Reading a nanobody interface with RsfS, edit by edit

A site made of both helix and loop poses a double chemical problem. A helix has largely satisfied its own backbone hydrogen bonds and offers mostly side chains, while a loop exposes polar backbone and costs entropy to hold still. The ribosomal silencing factor RsfS from Alphaproteobacteria presents such a site, here to a nanobody. All structures and effects are computed, so a prediction decides each outcome and nothing has been measured.

Target sequence: MTEQKTSIHTNNDLLKILADVVEILHGKKAQDIKVLDLTKKSAFASYLVIATGASTRQVYALYQYIEKYFKEKSIFPHVEGTSASEWVLLFAEDIVIHLFIPDMREFYELDRIWHKGDNLIEFPTTETV

Starting nanobody: QVQLQESGGGLVQAGGSLRLSCAASGSNLSNSLWGWYRQAPGKQREFVAISTPKITLIAGSVKGRFTISRDNAKNTVYLQMNSLEPEDTAVYYCNVLDEPPNYWGQGTQVTVSA

Folding the sequences together gives this model.
Amino acid sequence: MTEQKTSIHTNNDLLKILADVVEILHGKKAQDIKVLDLTKKSAFASYLVIATGASTRQVYALYQYIEKYFKEKSIFPHVEGTSASEWVLLFAEDIVIHLFIPDMREFYELDRIWHKGDNLIEFPTTETV
Amino acid sequence: QVQLQESGGGLVQAGGSLRLSCAASGSNLSNSLWGWYRQAPGKQREFVAISTPKITLIAGSVKGRFTISRDNAKNTVYLQMNSLEPEDTAVYYCNVLDEPPNYWGQGTQVTVSA
């Protein structure tokens, strides 16, 4: 009872950032968005987001939208790969985001490596009921 | 100040369904992020589902069985729980992620018997 404090507060902040990032990627037409929960494993991050842009130009644009989101919150992500934009990595706030063109995503297969058991967060684009 | 009230819990047999409700008062939450969480005895509270105005996120452990929806006119969010399993037994809480952590409801008990 008295022990519930910090994980709930920290987890809510992180989950809000995760939801916002996924919403940005979805709204900007990123393809094959996958969200993996790593919190039950001693991993380098709590959440992993993987998405595909149709071209290096789209990958770069997606990166810019995500970076702008973080900067508006005074968060400065670690970013790699923007010059070629075939694979862009962003890391901030215990969330890792990988943006790929299709060929690079198929080649590296990161989602197969990290998808274990029931850790895939379902992300329906049109909720109903 | 926002107040949240969960309801709809109860005892149900495995394979059954329940619909939880979380009604809010004191503010319009149509643009807010809502979350459902659960805590089983002896375990840490875990995320179940999050609804934004445009998308939802559903935890893998309940994928395909639980859905979250909202009724902005009633300032209410729902959790539809189908194909319930004994492992779903927990106290279920709703929360508004845009607000301070003290915007938790009292929770509603869900008990799934074998």
């Amino acid at each position: 009872m008295t022990e519930q404090k910090t994980s709930i507060h920290t987890n809510n902040d992180l989950l809000k950032i995760l939801a916002d990032v996924v919403e940005i990627l979805h709204g900007k037409k990123a393809q094959d968005i996958k969200v993996l929960d790593l919190t039950k494993k001693s991993a380098f991050a709590s959440y992993l987001v993987i998405a595909t842009g149709a071209s290096t130009r789209q990958v770069y644009a997606l990166y810019q939208y995500i970076e702008k989101y973080f900067k508006e919150k005074s968060i400065f992500p670690h970013v790699e790969g923007t010059s070629a934009s075939e694979w862009v990595l962003l890391f901030a706030e215990d969330i890792v985001i990988h943006l790929f063109i299709p060929d690079m995503r198929e080649f590296y297969e990161l989602d197969r490596i990290w998808h274990k058991g029931d850790n895939l967060i379902e992300f329906p684009t049109t909720e109903t009921v | 100040q926002v107040q949240l009230q969960e309801s709809g819990g109860g005892l149900v047999q495995a394979g059954g369904s329940l619909r939880l409700s979380c009604a809010a008062s004191g503010s319009n939450l149509s643009n807010s992020l809502w979350g459902w969480y659960r805590q089983a005895p002896g375990k840490q509270r875990e995320f179940v589902a999050i609804s934004t105005p445009k998308i939802t996120l559903i935890a893998g452990s309940v994928k395909g069985r639980f859905t979250i929806s909202r009724d902005n006119a009633k300032n209410t969010v729902y959790l539809q729980m189908n194909s319930l399993e004994p492992e779903d037994t927990a106290v279920y809480y709703c929360n508004v992620l845009d607000e301070p952590p003290n915007y938790w409801g009292q929770g509603t008990q869900v008990t799934v018997s074998a």

Numbering is sequential along each chain rather than by an antibody scheme. Every edit is in the binder, and each candidate is built on and compared with the working design, the best so far.

The first candidate is p.Ile58Leu + p.Asp98Ser. In CDR2, Ile58 rests against target Glu122 and shares a backbone hydrogen bond with it, while Asp98 in CDR3 only grazes target Lys16. Predicted affinity falls sharply, and the edits are dropped. No reliable binding pose emerges. Altered branching at 58 or the lost negative charge near Lys16 could be responsible, but the two cannot be separated.

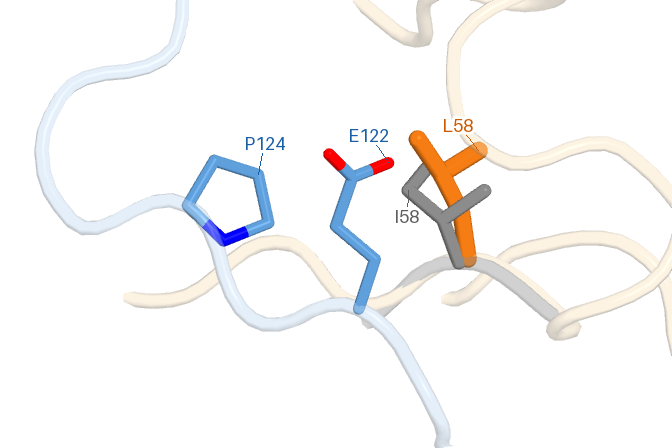
Binder p.Ile58Leu in overlay near target Glu122 and Pro124, with the old side chain gray, the new one orange and target residues blue. The close-ups each come from a single predicted structure, whose polar contacts are dashed; the text goes by what most predictions agree on, which may be fewer bonds.

The edit p.Pro101Asn replaces a CDR3 proline that has no lasting contact with the target. The candidate ranks far better and becomes the working design. Asn101 makes no steady contact either, but its neighbor Asn102 now hydrogen-bonds to target Asn12, as binder Tyr37 stops doing so. In CDR2, Lys54 gains a salt bridge to target Glu23, Thr52 loses its hydrogen bond to Glu23, and Ile55 trades target His26 for Ala19. Proline restricts the backbone, so removing it may let the loop settle differently.

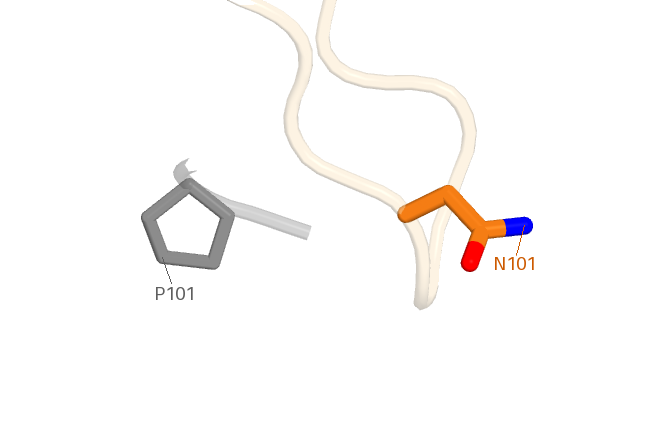
Binder p.Pro101Asn in overlay, with no target residue near enough to draw.

In CDR1, p.Leu33Phe puts an aromatic ring where leucine lies against target Lys16. This is expected to reduce affinity, so leucine stays. Phe33 reaches target Leu15 and Ala19 as well, but the pose shifts, and binder Lys54 and Thr56 lose hydrogen bonds to the backbone of target Thr126 and Pro124. The ring seems to win local contact at the expense of fit elsewhere.

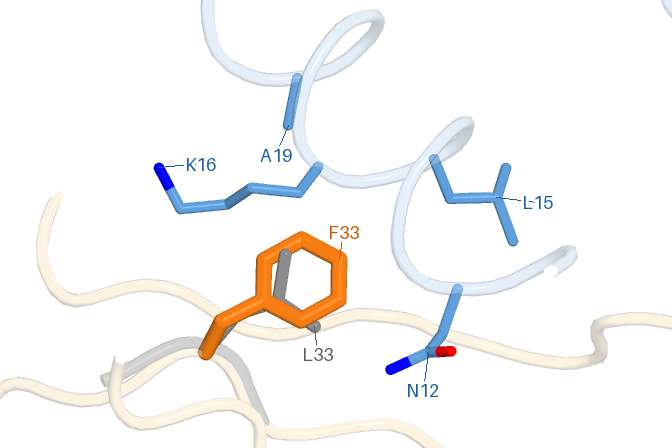
Binder p.Leu33Phe with target Asn12, Leu15, Lys16 and Ala19.

The pair p.Ile55Leu + p.Leu97Ile swaps isomers. Ile55 covers target Ala19, Val22 and Glu23 and hydrogen-bonds through its backbone to Thr126; Leu97 in CDR3 touches target Asp13 and Lys16. The candidate ranks worse and is set aside. Leu55 retains only Val22, and Ile97 contacts target Asn12 instead. Hydrophobicity hardly changes, which points to shape, though either edit could carry the cost.

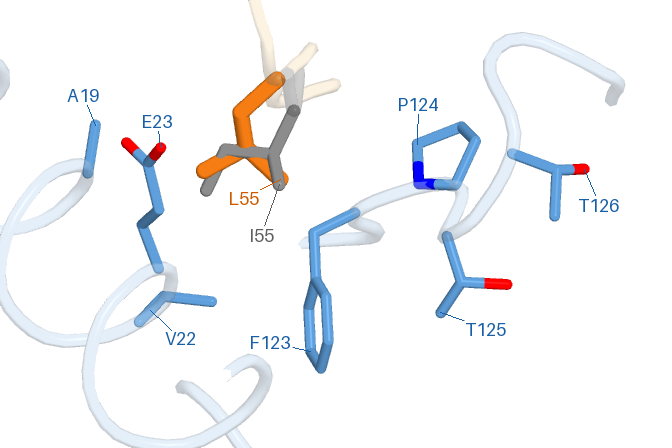
Binder p.Ile55Leu with target Ala19, Val22, Glu23 and Phe123 through Thr126.

The edit p.Leu57Val shortens a CDR2 side chain nestled among target Leu18, Ala19, Ile121 and Phe123. Predicted affinity drops steeply, and leucine is kept. Val57 still touches Ala19 and Ile121 but misses Leu18 and Phe123, and the salt bridge from binder Lys54 disappears. New contacts with target Glu122 and Thr126 do not compensate. Leucine's reach is probably needed to fill this hydrophobic patch between helix and loop.

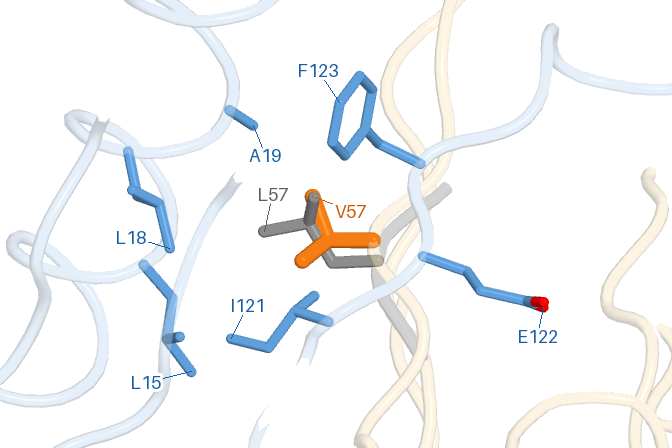
Binder p.Leu57Val among target Leu15, Leu18, Ala19, Ile121 and Phe123.

Both edits in p.Leu29Phe + p.Leu33Val fall in CDR1, where Leu29 has no persistent target contact and Leu33 meets target Lys16. Predicted affinity rises, and both are carried forward. Phe29 remains out of contact and Val33 still meets Lys16, so the contacts do not explain the gain. A smaller residue at 33 may fit more easily, or Phe29 may support the loop; neither can be credited alone.

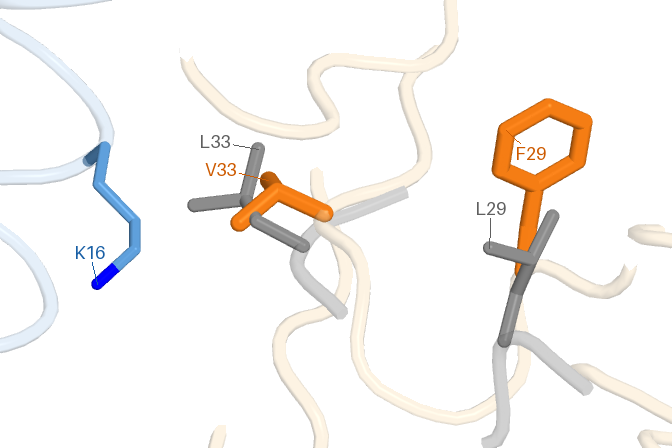
Binder p.Leu29Phe + p.Leu33Val with target Lys16.

Next comes p.Val33Trp + p.Lys54Asn, changing the valine against target Lys16 and the lysine lying along target Glu23. It ranks far worse and is discarded. Trp33 spreads onto target Ala19 and Asp20, and Asn54 hydrogen-bonds to Glu23 and Thr126, while binder Glu99 loses a salt bridge to target Lys73. Bulk at 33 or the missing charge at 54 may outweigh the added contacts.

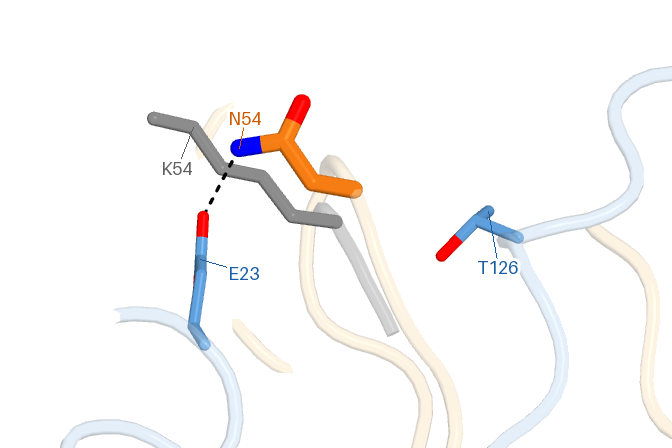
Binder p.Lys54Asn with target Glu23 and Thr126.

In p.Lys54Ser + p.Thr56Tyr, the same lysine beside target Glu23 changes along with a CDR2 threonine that brushes target Glu122, Phe123 and Pro124. Predicted affinity falls, leaving the working design unchanged. Ser54 scarcely reaches Glu23, while Tyr56 lies against Pro124 and binder Leu97 picks up target Asn12. The short serine may give up useful contact, or the ring may sit awkwardly beside the target loop.

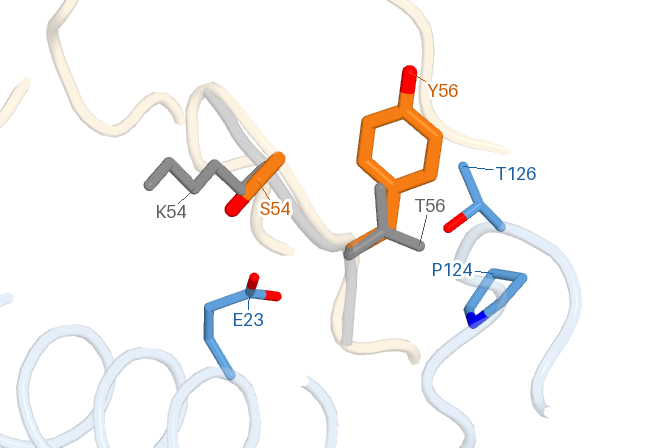
Binder p.Lys54Ser + p.Thr56Tyr with target Glu23, Pro124 and Thr126.

The edit p.Asn102Arg adds length and charge to a CDR3 residue now in light contact with target Gln4, Lys5, Thr6 and Asn12. It is expected to reduce affinity greatly and is not retained. Arg102 leans on Asn12 and forms a salt bridge with target Asp13, so the contacts alone do not account for the loss. One possibility is that the ion pair fails to repay the cost of desolvating and ordering a long side chain.

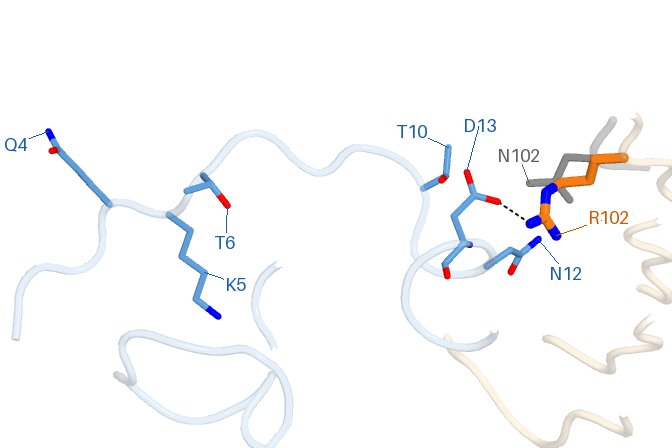
Binder p.Asn102Arg near target Gln4, Lys5, Thr6, Asn12 and Asp13.

With p.Ile55Trp, an indole replaces the isoleucine on target Ala19, Val22 and Glu23. This candidate ranks worse, so isoleucine remains. Trp55 keeps Glu23 and reaches target His26, Phe123, Pro124 and Thr125, and CDR2 gains backbone hydrogen bonds to Thr126. However, it leaves Ala19 and Val22. Leu55 also lost Ala19, suggesting that a close fit on the helix matters more than broad contact.

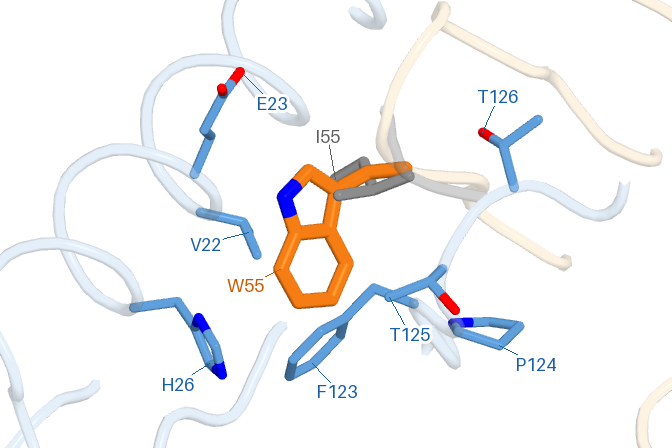
Binder p.Ile55Trp with target Val22, Glu23, His26 and Phe123 through Thr126.

The candidate p.Leu97Gln + p.Pro100Gln makes CDR3 more polar. Leu97 rests on target Lys16, and Pro100 has no regular partner on the target. Predicted affinity falls, and neither edit is kept. Gln97 holds on to Lys16 and hydrogen-bonds to target Asn12, Gln100 stays out of contact, and binder Lys63 loses target Glu122. Less nonpolar packing or a looser loop could be the cause, so removing a proline is no general recipe.

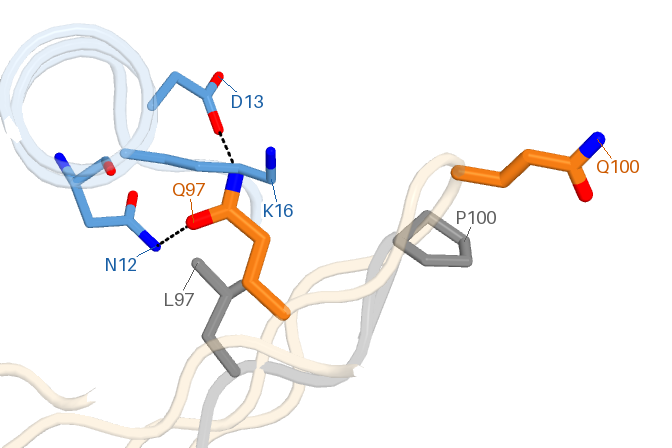
Binder p.Leu97Gln + p.Pro100Gln with target Asn12, Asp13 and Lys16.

In p.Lys54Glu + p.Ile58Trp, the charge beside target Glu23 is reversed, and a large ring replaces the isoleucine that touches target Pro124 and pairs with the Glu122 backbone. The candidate ranks far worse and is dropped. Trp58 preserves that pairing and lies across Glu122, Phe123 and Pro124. Glu54 stays against Glu23, while binder Ile55 loses it. Repulsion between the glutamates is plausible, but the tryptophan may contribute too.

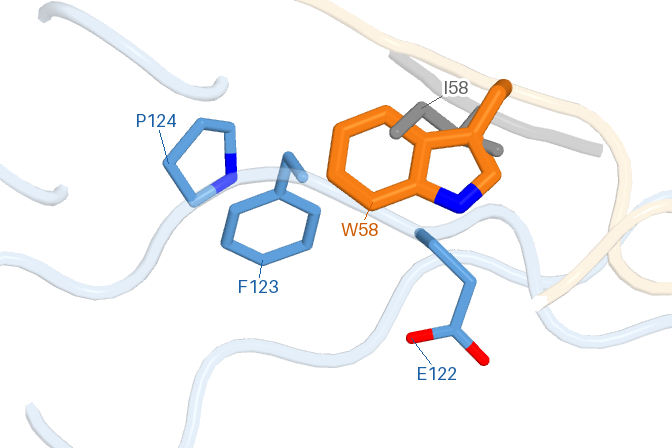
Binder p.Ile58Trp with target Glu122, Phe123 and Pro124.

The edit p.Val33Trp now appears alone, again replacing the contact with target Lys16. Predicted affinity falls sharply, and valine stays. The model finds no convincing pose. Tryptophan is therefore enough for a large loss without any change at 54, and together with the phenylalanine result it suggests little room for rings here.

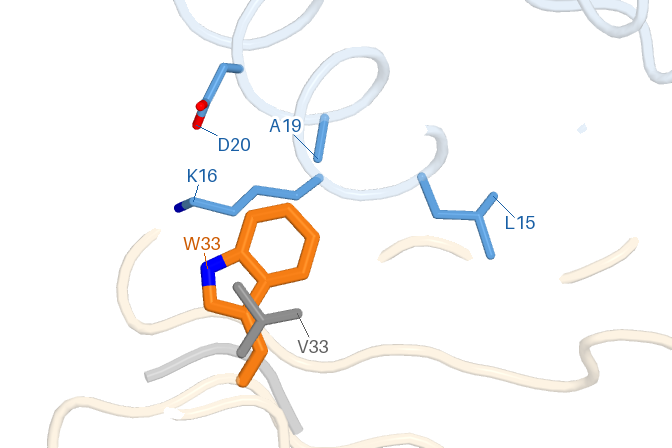
Binder p.Val33Trp near target Leu15, Lys16, Ala19 and Asp20.

At the base of CDR2, p.Ile50Gln introduces an amide where isoleucine meets target Leu15. A large reduction in affinity is expected, and the edit is rejected. The complex has no dependable pose from which to read new contacts. A leucine side chain offers no hydrogen-bonding partner, so glutamine would probably shed water without compensation.

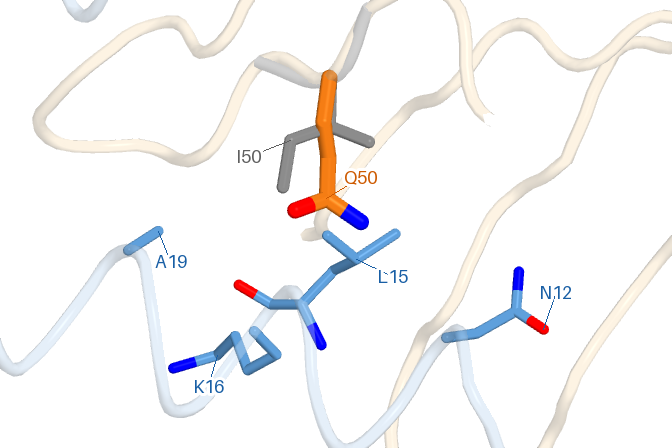
Binder p.Ile50Gln in overlay near target Asn12, Leu15, Lys16 and Ala19.

The edit p.Thr56Gly removes the side chain that skims target Glu122, Phe123 and Pro124. It is expected to enhance affinity and joins the working design. Gly56 forms a backbone hydrogen bond with Pro124, binder Thr52 and Lys54 gain backbone hydrogen bonds to target Thr126, and binder Leu57 adds target Leu15. Glycine may let the two main chains approach more comfortably. Similar Thr126 bonds appeared in poorer candidates, however, so they cannot be the whole explanation.

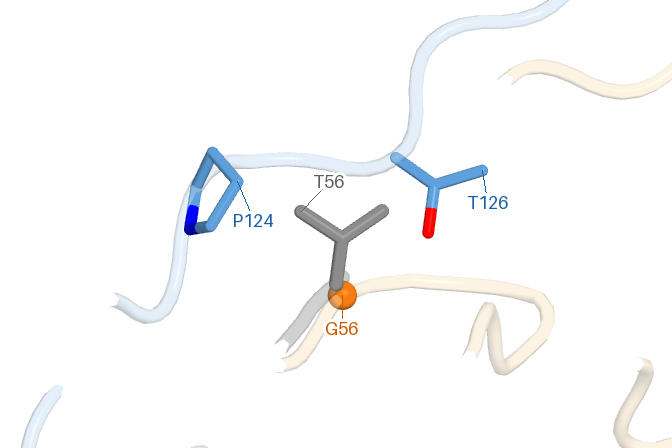
Binder p.Thr56Gly with target Pro124 and Thr126.

With p.Asn101Leu, a CDR3 position lacking steady target contact turns hydrophobic. Predicted affinity is essentially unchanged, and asparagine is retained. Leu101 finds no lasting partner either, although binder Tyr37 and Leu97 gain contacts with target Asn12. Since such different side chains serve about equally, the earlier gain here probably came from losing proline.

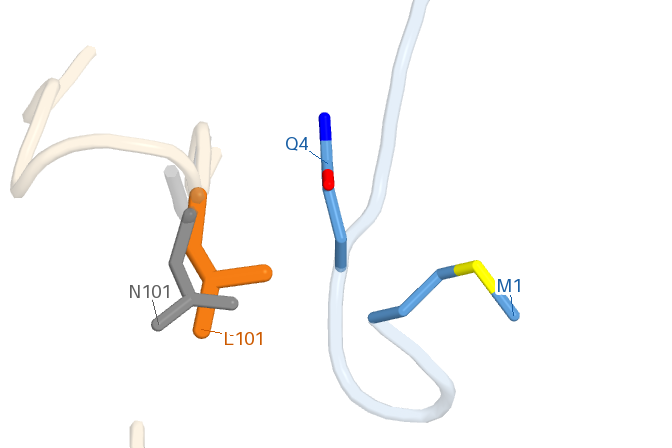
Binder p.Asn101Leu near target Met1 and Gln4.

In CDR2, p.Thr52Tyr enlarges a residue joined to target Thr126 by a backbone hydrogen bond. The candidate ranks far worse, so threonine remains. No trustworthy pose is obtained. Tyrosine may be too large for the space between the target's helix and loop, or may distort CDR2 itself.

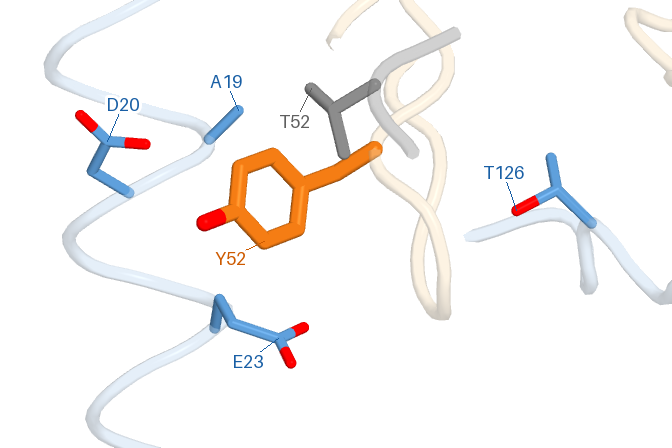
Binder p.Thr52Tyr near target Ala19, Asp20, Glu23 and Thr126.

The edit p.Ile58His places a polar ring at the position that touches target Pro124 and bonds to the Glu122 backbone. Predicted affinity falls steeply, and isoleucine is kept. His58 maintains both interactions, yet binder Thr52 and Lys54 lose their hydrogen bonds to target Thr126. Isoleucine, branched close to the backbone, may help hold this stretch in an extended shape. That would fit the leucine and tryptophan candidates too, although each carried another edit.

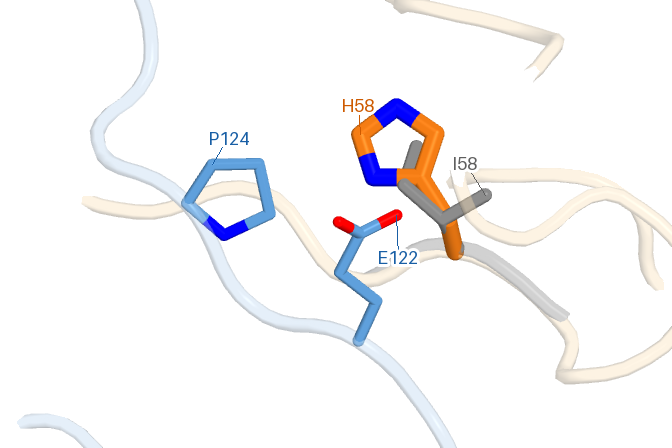
Binder p.Ile58His with target Glu122 and Pro124.

The best design overall is p.Leu29Phe + p.Leu33Val + p.Thr56Gly + p.Pro101Asn. It ranks far better than the starting nanobody, and its interface is predicted with confidence.

Final nanobody: QVQLQESGGGLVQAGGSLRLSCAASGSNFSNSVWGWYRQAPGKQREFVAISTPKIGLIAGSVKGRFTISRDNAKNTVYLQMNSLEPEDTAVYYCNVLDEPNNYWGQGTQVTVSA

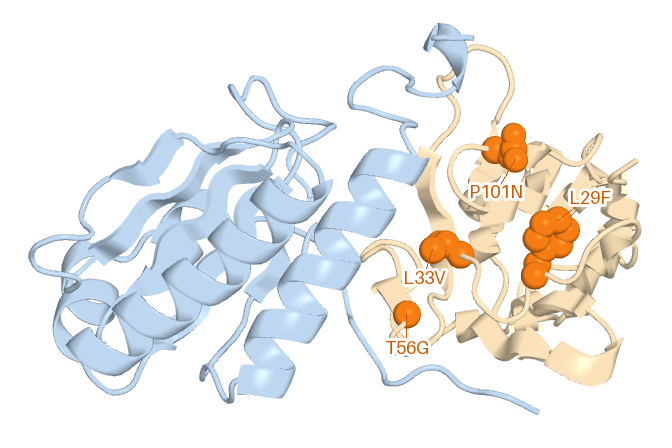
The final complex, with the target pale blue, the binder pale orange and side chains that differ from the start as orange spheres.

For this target, the predictions favor a well-fitted hydrophobic center. Binder Leu57 fills the patch around target Leu18, Ala19, Ile121 and Phe123, Ile50 covers target Leu15, and Ile55 sits on target Ala19 and Val22. Framework Tyr37 and Phe47 also meet Leu15, though they were never varied. Along the target loop from Glu122 to Thr126, the predictions favor backbone pairing, supported by binder Thr52, Gly56 and Ile58.

Around that center, they favor a compact aliphatic residue at binder position 33 and release from proline at 101. Asparagine is preferred to arginine at 102, near target Asn12. Lys54 beside target Glu23, Leu97 beside target Lys16 and the added Phe29 are worth keeping, with less certainty because none was changed alone. The edits to avoid are large rings at 33, 52 and 55, a polar side chain at 50, a shorter one at 57 and histidine at 58. An extra contact or salt bridge is not by itself a reason to expect tighter binding.